Redesigning an antibody against a winged helix-turn-helix protein

The target is a bacterial winged helix-turn-helix domain-containing protein: MQERIGYTAGNIWDYLSQNGEATSNRLKTALKENDKAISLALGWLARENKIEFVKEGRSQLIRLKT

The starting antibody Fv, numbered sequentially along each chain, is: VH: EVQLVESGGGLVQPKGSLKLSCATSGFTFSDFMMHWVRQAPGKDLEWVARIFKKSVSYATYYAASVKDRITISRDDSQSMLYLEMNSLRSEDTAMYYCVRNAAKGQGNALEFWGQGTTLTVSS VL: EIQMTQTTSSLSASLGDRVTISCRASQDIGYSVNWYQQQPDGAVKLLIYYADNLNSGVPSRFSGSGSGTDYSLTITNLEQEDIATYFCQQKGGMTFTFGGGTKLEIK

Predicted complex (target, then binder):
Amino acid sequence: MQERIGYTAGNIWDYLSQNGEATSNRLKTALKENDKAISLALGWLARENKIEFVKEGRSQLIRLKT
Amino acid sequence: EVQLVESGGGLVQPKGSLKLSCATSGFTFSDFMMHWVRQAPGKDLEWVARIFKKSVSYATYYAASVKDRITISRDDSQSMLYLEMNSLRSEDTAMYYCVRNAAKGQGNALEFWGQGTTLTVSS
Amino acid sequence: EIQMTQTTSSLSASLGDRVTISCRASQDIGYSVNWYQQQPDGAVKLLIYYADNLNSGVPSRFSGSGSGTDYSLTITNLEQEDIATYFCQQKGGMTFTFGGGTKLEIK
């Protein structure tokens, strides 16, 4: 469980570094992951202070902290 | 046409140093993450290092086996990738490939590979 | 660190055959597997990315499948140019790990 969450978190970080910011739906589609896996991995990255969430209207964008 | 041409390989003594180069053409070099991958004679492919784009401050990552001895770098103005290797050992003997990361939307596949340059560390 | 295991190191088949090359990850890595072809002269190209996506310019007789820990590369209607070594590779986090390769020979 924890290894899988960490693995997905690494893939999210790598995606954002390559593609900039994204919604969680874009991450789900791009990484072929379900909502639960993406949410757990985003929580991991947020707790490690590696990402930030930015509201754009009703959408939530995720991007790397510089 | 995408081209990746490695150079700078050769015969080097143990504890010596060498700098490999990769000249690229046929694409906008600054838009891509780049890698070095090596293969010892008769052995598996081994990823060595990657370097990111300017947008993430050219972040670099290395295989544990080569950390602290190897430096990956790039020159976006000349479309060049480099691998500087120090304190060379016999296990560093290999074919070294310059590799372009896949474009956006294809994940981190190792999409285009050069023909390689051979480094031999004398015994 | 994640290990990728290709238990079959070499495989012989006839022209026109269908072959399947297997790869196993040491942990669940979802769809984070790529496949590469290395020609006898050392030239390498990407065949499959994200377990089952065919790379541009790769013949449709190549296909990939699997998820979790077990992955396969399938080649149908084998041709002479398919003489090569095939590597699976995991991509995750910041580092990459390759399998040991499967050498395909055609009789």
């Amino acid at each position: 469980m924890q290894e899988r969450i960490g693995y997905t978190a690494g893939n999210i970080w790598d995606y954002l570094s390559q593609n900039g910011e994204a919604t969680s739906n874009r991450l789900k589609t791009a990484l072929k992951e379900n909502d639960k896996a993406i949410s757990l991995a985003l929580g991991w990255l947020a707790r490690e202070n590696k990402i930030e969430f930015v509201k754009e209207g009703r959408s939530q964008l995720i991007r790397l902290k510089t | 046409e995408v081209q990746l041409v490695e150079s700078g390989g050769g015969l080097v003594q143990p504890k010596g140093s060498l700098k490999l180069s990769c000249a690229t053409s046929g694409f906008t070099f600054s838009d891509f993450m780049m890698h070095w991958v090596r293969q010892a004679p008769g052995k598996d492919l081994e990823w060595v290092a990657r370097i990111f784009k300017k947008s993430v401050s050219y972040a670099t990552y290395y295989a544990a086996s080569v950390k602290d001895r190897i430096t990956i770098s790039r020159d976006d103005s000349q479309s060049m990738l480099y691998l500087e290797m120090n304190s060379l050992r016999s296990e560093d003997t290999a074919m070294y490939y310059c590799v372009r990361n896949a474009a956006k939307g294809q994940g981190n596949a190792l999409e285009f590979w050069g023909q390689g340059t051979t480094l031999t560390v004398s015994s | 660190e994640i290990q990728m295991t290709q238990t079959t190191s070499s495989l012989s088949a006839s022209l026109g055959d269908r072959v399947t090359i297997s790869c196993r990850a040491s942990q669940d890595i979802g769809y984070s597997v790529n496949w590469y072809q290395q020609q006898p002269d050392g030239a390498v190209k990407l065949l499959i990315y994200y377990a089952d996506n065919l790379n541009s310019g790769v013949p449709s007789r190549f296909s990939g499948s699997g998820s979790g820990t077990d992955y396969s590369l399938t080649i149908t209607n084998l041709e002479q140019e398919d003489i090569a070594t095939y590597f699976c590779q995991q991509k995750g986090g910041m580092t990459f790990t390759f399998g040991g390769g499967t050498k395909l020979e055609i009789k």

All structures and changes in binding described here are computer predictions, not laboratory observations.

We begin with light-chain Y31E in CDR-L1, where the tyrosine rests against the target's K32. The design scores far below the starting antibody, which remains the incumbent. No reliable pose emerges. Glutamate beside lysine looks attractive, but the charge probably cannot replace the tyrosine's broad packing surface.

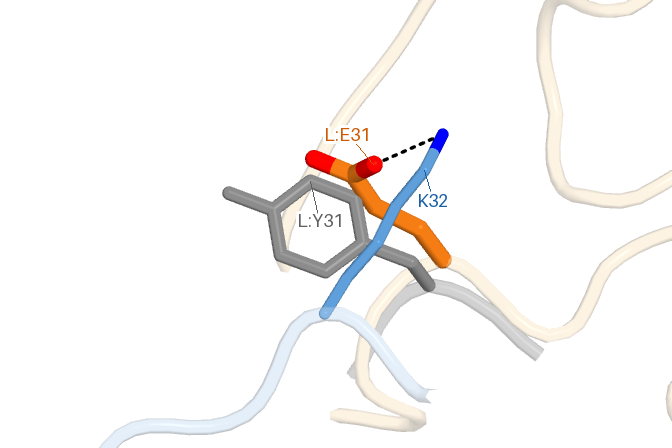
Light-chain Y31E beside target K32, with the old side chain gray, the new one orange and target residues blue. Throughout, dashed lines are the polar contacts of just the one model drawn; some don't hold up in repeat predictions, and the text doesn't count them.

Next comes heavy-chain N108Y with light-chain Y31K/S32D. N108, in CDR-H3, hydrogen-bonds to target D14; Y31 touches target K32; and S32 packs against target Y7 and hydrogen-bonds to N11. Together the substitutions are expected to reduce affinity sharply. Again the complex cannot be modelled confidently. Putting lysine beside lysine may hurt, but we cannot divide the blame.

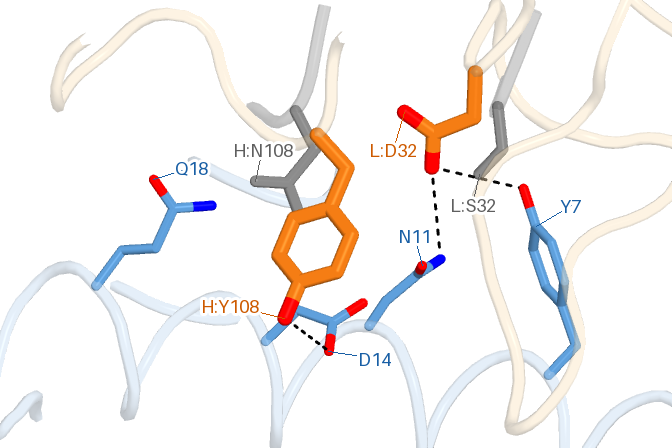
Heavy-chain N108Y and light-chain S32D, with target Y7, N11, D14 and Q18.

Light-chain M94T shortens a CDR-L3 side chain that leans on target W13. The design scores level with the incumbent and is not kept. Threonine makes no lasting contact, and heavy-chain K104 leaves target Q18, so neither contact seems essential.

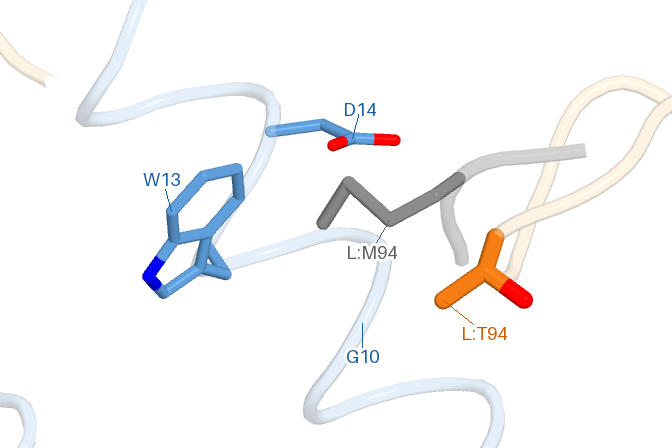
Light-chain M94T, with target G10, W13 and D14.

Now we pair heavy-chain K53M, in CDR-H2, with light-chain Y50F, in CDR-L2. The lysine only grazes target S17 and Q18, while the tyrosine packs against target L31 and K32 and makes a backbone hydrogen bond to K32. This design is superior by the score and becomes the incumbent. Methionine settles against Q18, and phenylalanine preserves the tyrosine's contacts. Light-chain M94 picks up target G10, while light-chain S32 and K91 lose hydrogen bonds to target N11. Better nonpolar packing may explain the gain, though neither substitution is tested alone.

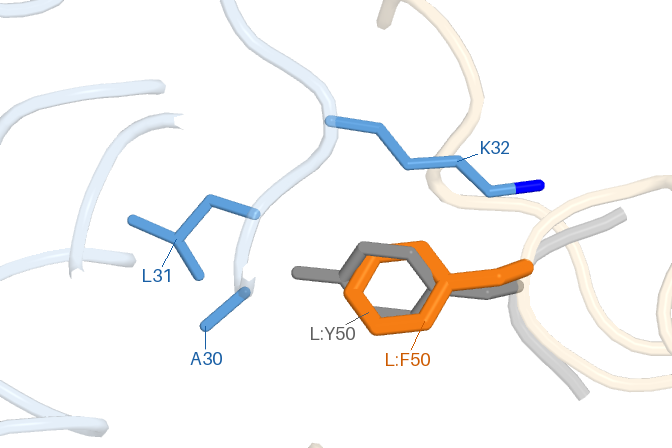
Light-chain Y50F, with target A30, L31 and K32.

Take heavy-chain S55K with light-chain Y31I. The CDR-H2 serine hardly reaches target S17, and the tyrosine lies against target K32. The pair is expected to reduce affinity. Lysine packs against S17 and Q18 and hydrogen-bonds to their backbone, and isoleucine still touches K32. However, the backbone bonds from heavy-chain G105 to target N19 and from light-chain F50 to target K32 disappear, and these losses may outweigh the additions.

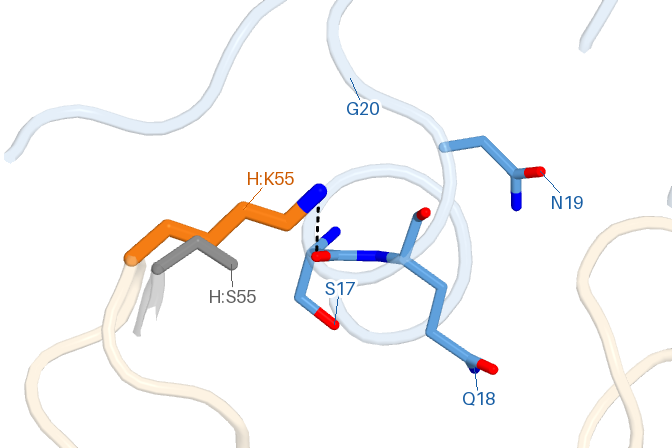
Heavy-chain S55K, with target S17, Q18, N19 and G20.

Light-chain S32A removes the hydroxyl from a serine that packs against target Y7. It scores below the incumbent. Alanine keeps that packing, so the contacts do not explain the drop.

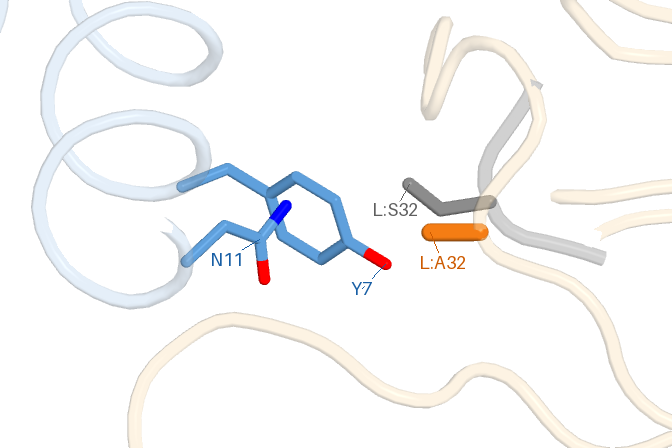
Light-chain S32A, with target Y7 and N11.

The next design combines heavy-chain G105S with light-chain G30A/N53T. G105 makes its backbone bond to target N19, G30 brushes target R4, and N53 hydrogen-bonds to target K32. The combination is inferior by the score. Serine and alanine make only glancing contacts, and threonine makes no stable one. Giving up both hydrogen bonds for so little is a plausible cause.

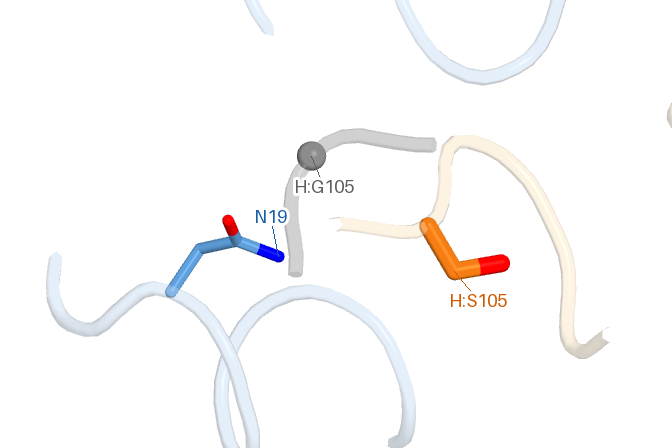
Heavy-chain G105S beside target N19.

Heavy-chain S55N returns to the serine at the fringe of target S17. Predicted affinity is essentially unchanged, and the incumbent stays. Asparagine hydrogen-bonds to the S17 backbone, and neighboring heavy-chain V56 now meets target W13. The new bond may simply replace one made with water.

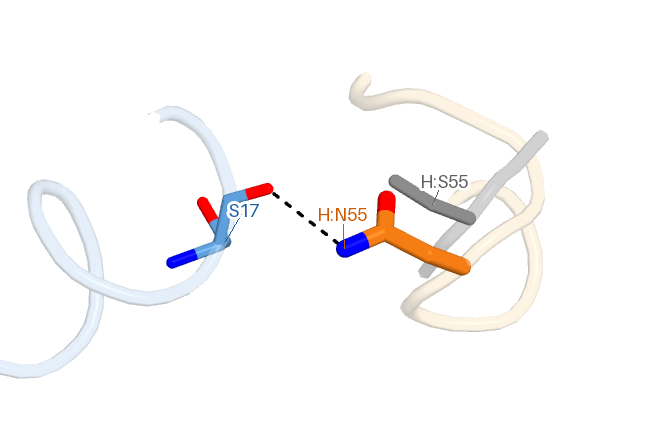
Heavy-chain S55N beside target S17.

Now consider heavy-chain S55N/E111Q with light-chain M94R. S55 skims target S17, E111 in CDR-H3 has no persistent target contact, and M94 packs against target G10. This design scores above the incumbent and replaces it. The N55 and V56 contacts reappear, the heavy-chain G105 bond to target N19 goes, and neither Q111 nor R94 holds on to the target. Since S55N alone is neutral, the gain probably involves one or both of its companions, but the contacts do not show how.

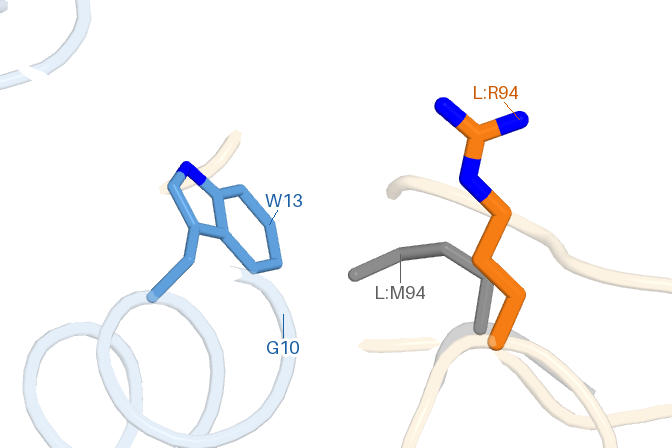
Light-chain M94R, with target G10 and W13.

Light-chain G92K adds a side chain in CDR-L3, where glycine makes a backbone hydrogen bond to target Y7. The substitution is expected to reduce affinity. Lysine packs against Y7, makes a backbone bond to target N11 and forms a salt bridge with target E33, and the heavy-chain G105 bond returns. Meanwhile, light-chain I29 and S32 lose Y7, and light-chain D28 loses its salt bridge to target R4. A flexible, charged side chain perhaps offers too little for what it displaces.

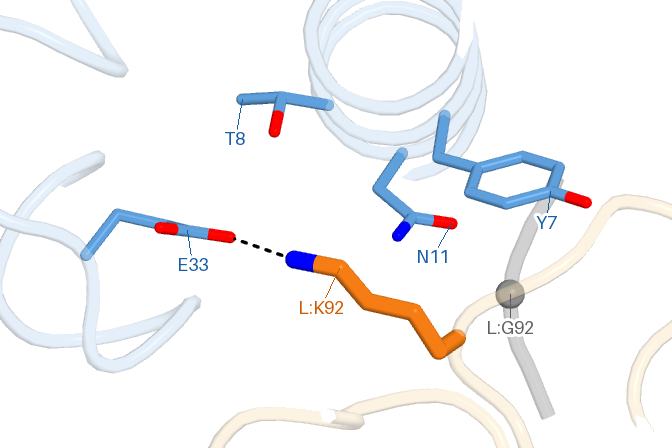
Light-chain G92K, with target Y7, T8, N11 and E33.

With heavy-chain M33L/N55Y, we change a CDR-H1 methionine that barely meets target D14 and Q18, and the asparagine bonded to the target's S17 backbone. By the score, the design is greatly inferior. The antibody adopts a different pose: both new residues touch target W13, and tyrosine also reaches W44, L45, E48 and K50. Its bulk may not suit the original arrangement, although the leucine could contribute too.

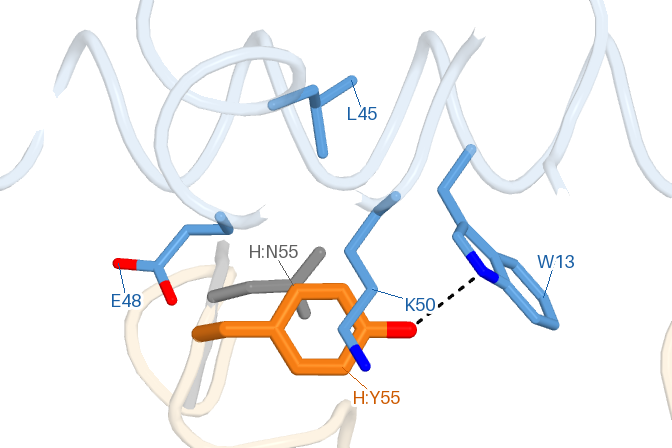
Heavy-chain N55Y with target W13, L45, E48 and K50, the old binder overlaid on the new pose.

Light-chain Q27R/D28I alters adjacent CDR-L1 positions. Q27 lightly touches target E3, while D28 holds target R4 through packing, a backbone bond and a salt bridge. The design scores far below the incumbent. Arginine pairs with E3, and light-chain K91 gains target N11 and D14, but isoleucine scarcely reaches R4. Light-chain S32, Q90 and G92 also lose contacts with target Y7. The new charge pairs apparently cannot offset the loosening around R4 and Y7.

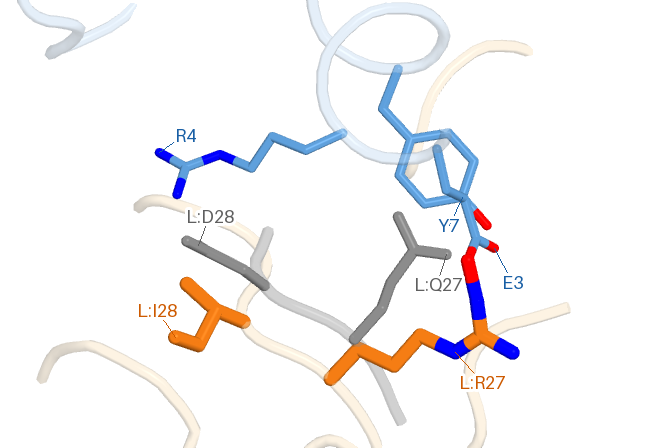
Light-chain Q27R/D28I, with target E3, R4 and Y7.

Next is heavy-chain F52N/N55D with light-chain D28F. F52, in CDR-H2, covers target W13, D14 and S17; N55 bonds to the S17 backbone; and D28 pairs with target R4. These substitutions are expected to reduce affinity greatly. No dependable pose remains to inspect. Losing the ring at 52 is one possible cause, but all three changes disturb existing contacts.

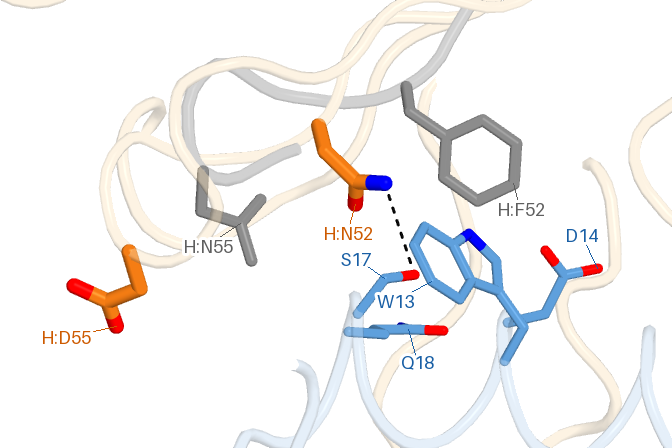
Heavy-chain F52N/N55D, with target W13, D14, S17 and Q18.

Light-chain G92Y revisits the glycine whose backbone bonds to target Y7. The substitution is expected to enhance affinity, and this design becomes the incumbent. Tyrosine packs against Y7 and makes a backbone bond to target N11, and heavy-chain G105 regains target N19. Notice that it displaces the same light-chain D28, I29 and S32 contacts as lysine does. The difference probably lies in a broad, rigid ring making a better partner for Y7.

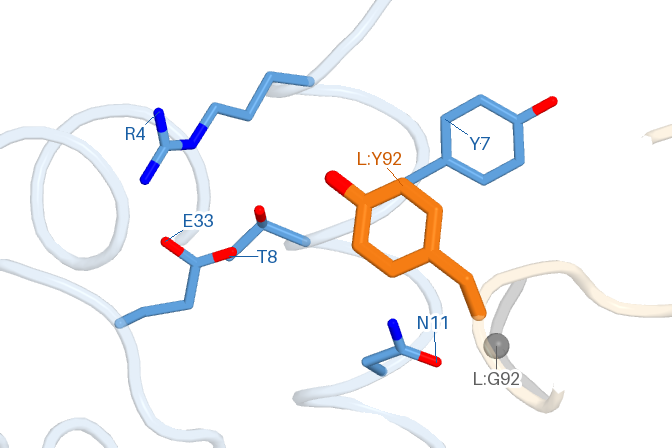
Light-chain G92Y, with target R4, Y7, T8, N11 and E33.

Heavy-chain F52L with light-chain K91V changes the ring lying across target W13, D14 and S17, and a CDR-L3 lysine that just brushes target N11. The pair scores below the incumbent. Leucine retains only W13, while valine stays as marginal as the lysine. Reduced coverage of the target helix is the likelier explanation, though it is not isolated.

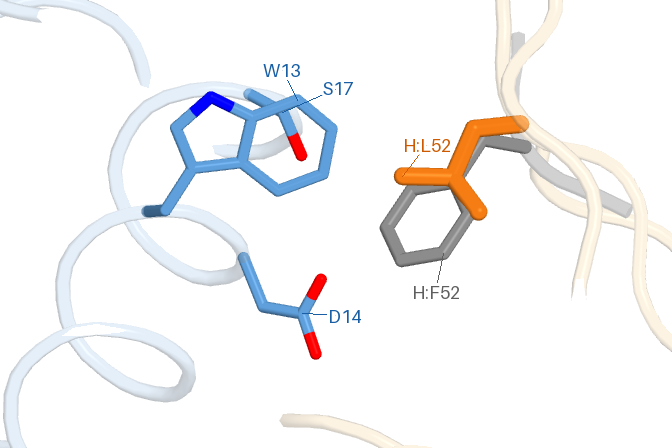
Heavy-chain F52L, with target W13, D14 and S17.

In light-chain Y31F/Y92H, we replace the tyrosine against target K32 and the one contacting target Y7 and N11. The design is far inferior by the score. Both new rings keep those partners, and light-chain D28 and K91 even gain salt bridges to target R4 and D14. The contacts do not account for so large a fall; the smaller, more polar histidine or the missing hydroxyl at 31 could be responsible.

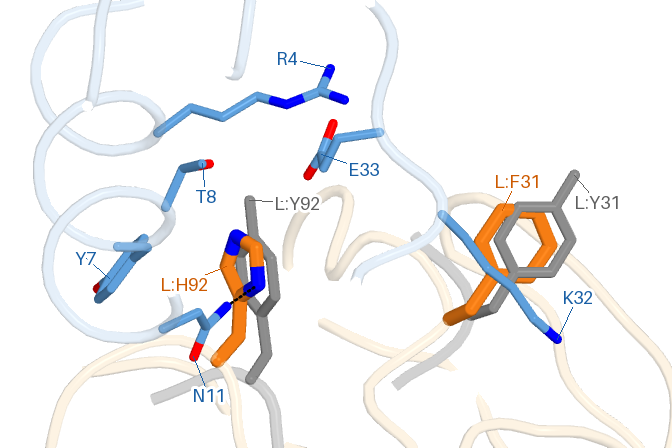
Light-chain Y31F/Y92H, with target R4, Y7, T8, N11, K32 and E33.

The best design therefore carries heavy-chain K53M/S55N/E111Q and light-chain Y50F/G92Y/M94R. It scores far above the starting antibody, with a confidently modelled interface.

Its sequence is: VH: EVQLVESGGGLVQPKGSLKLSCATSGFTFSDFMMHWVRQAPGKDLEWVARIFMKNVSYATYYAASVKDRITISRDDSQSMLYLEMNSLRSEDTAMYYCVRNAAKGQGNALQFWGQGTTLTVSS VL: EIQMTQTTSSLSASLGDRVTISCRASQDIGYSVNWYQQQPDGAVKLLIYFADNLNSGVPSRFSGSGSGTDYSLTITNLEQEDIATYFCQQKYGRTFTFGGGTKLEIK

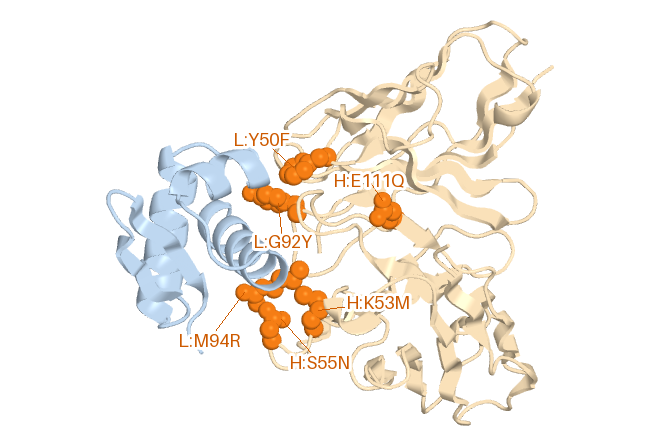
The final complex, with the target pale blue, the binder pale orange and side chains that differ from the start as orange spheres.

So what does this target want? The predictions favor aromatic packing at three places: light-chain Y92 against target Y7, heavy-chain F52 across target W13, D14 and S17, and light-chain Y31 and F50 around target K32. Of these, the tyrosines at 31 and 92 have the most direct support, from single substitutions.

Polar partners surround the rings. Heavy-chain R50 and light-chain D52 supply opposite charges to target D14 and K32, respectively, though neither is varied here. Heavy-chain N108 hydrogen-bonds to target D14 and Q18, and the backbone of heavy-chain G105 to target N19. At the CDR-H2 edge, the favored design has nonpolar M53 against target Q18 and a compact polar residue at 55.

The predictions argue against trading the tyrosines for charges or trimming light-chain S32 to alanine. Less directly, they discourage shrinking heavy-chain F52, putting bulk at heavy-chain 55 or making light-chain D28 hydrophobic. Above all, they do not favor adding a salt bridge at the expense of good packing.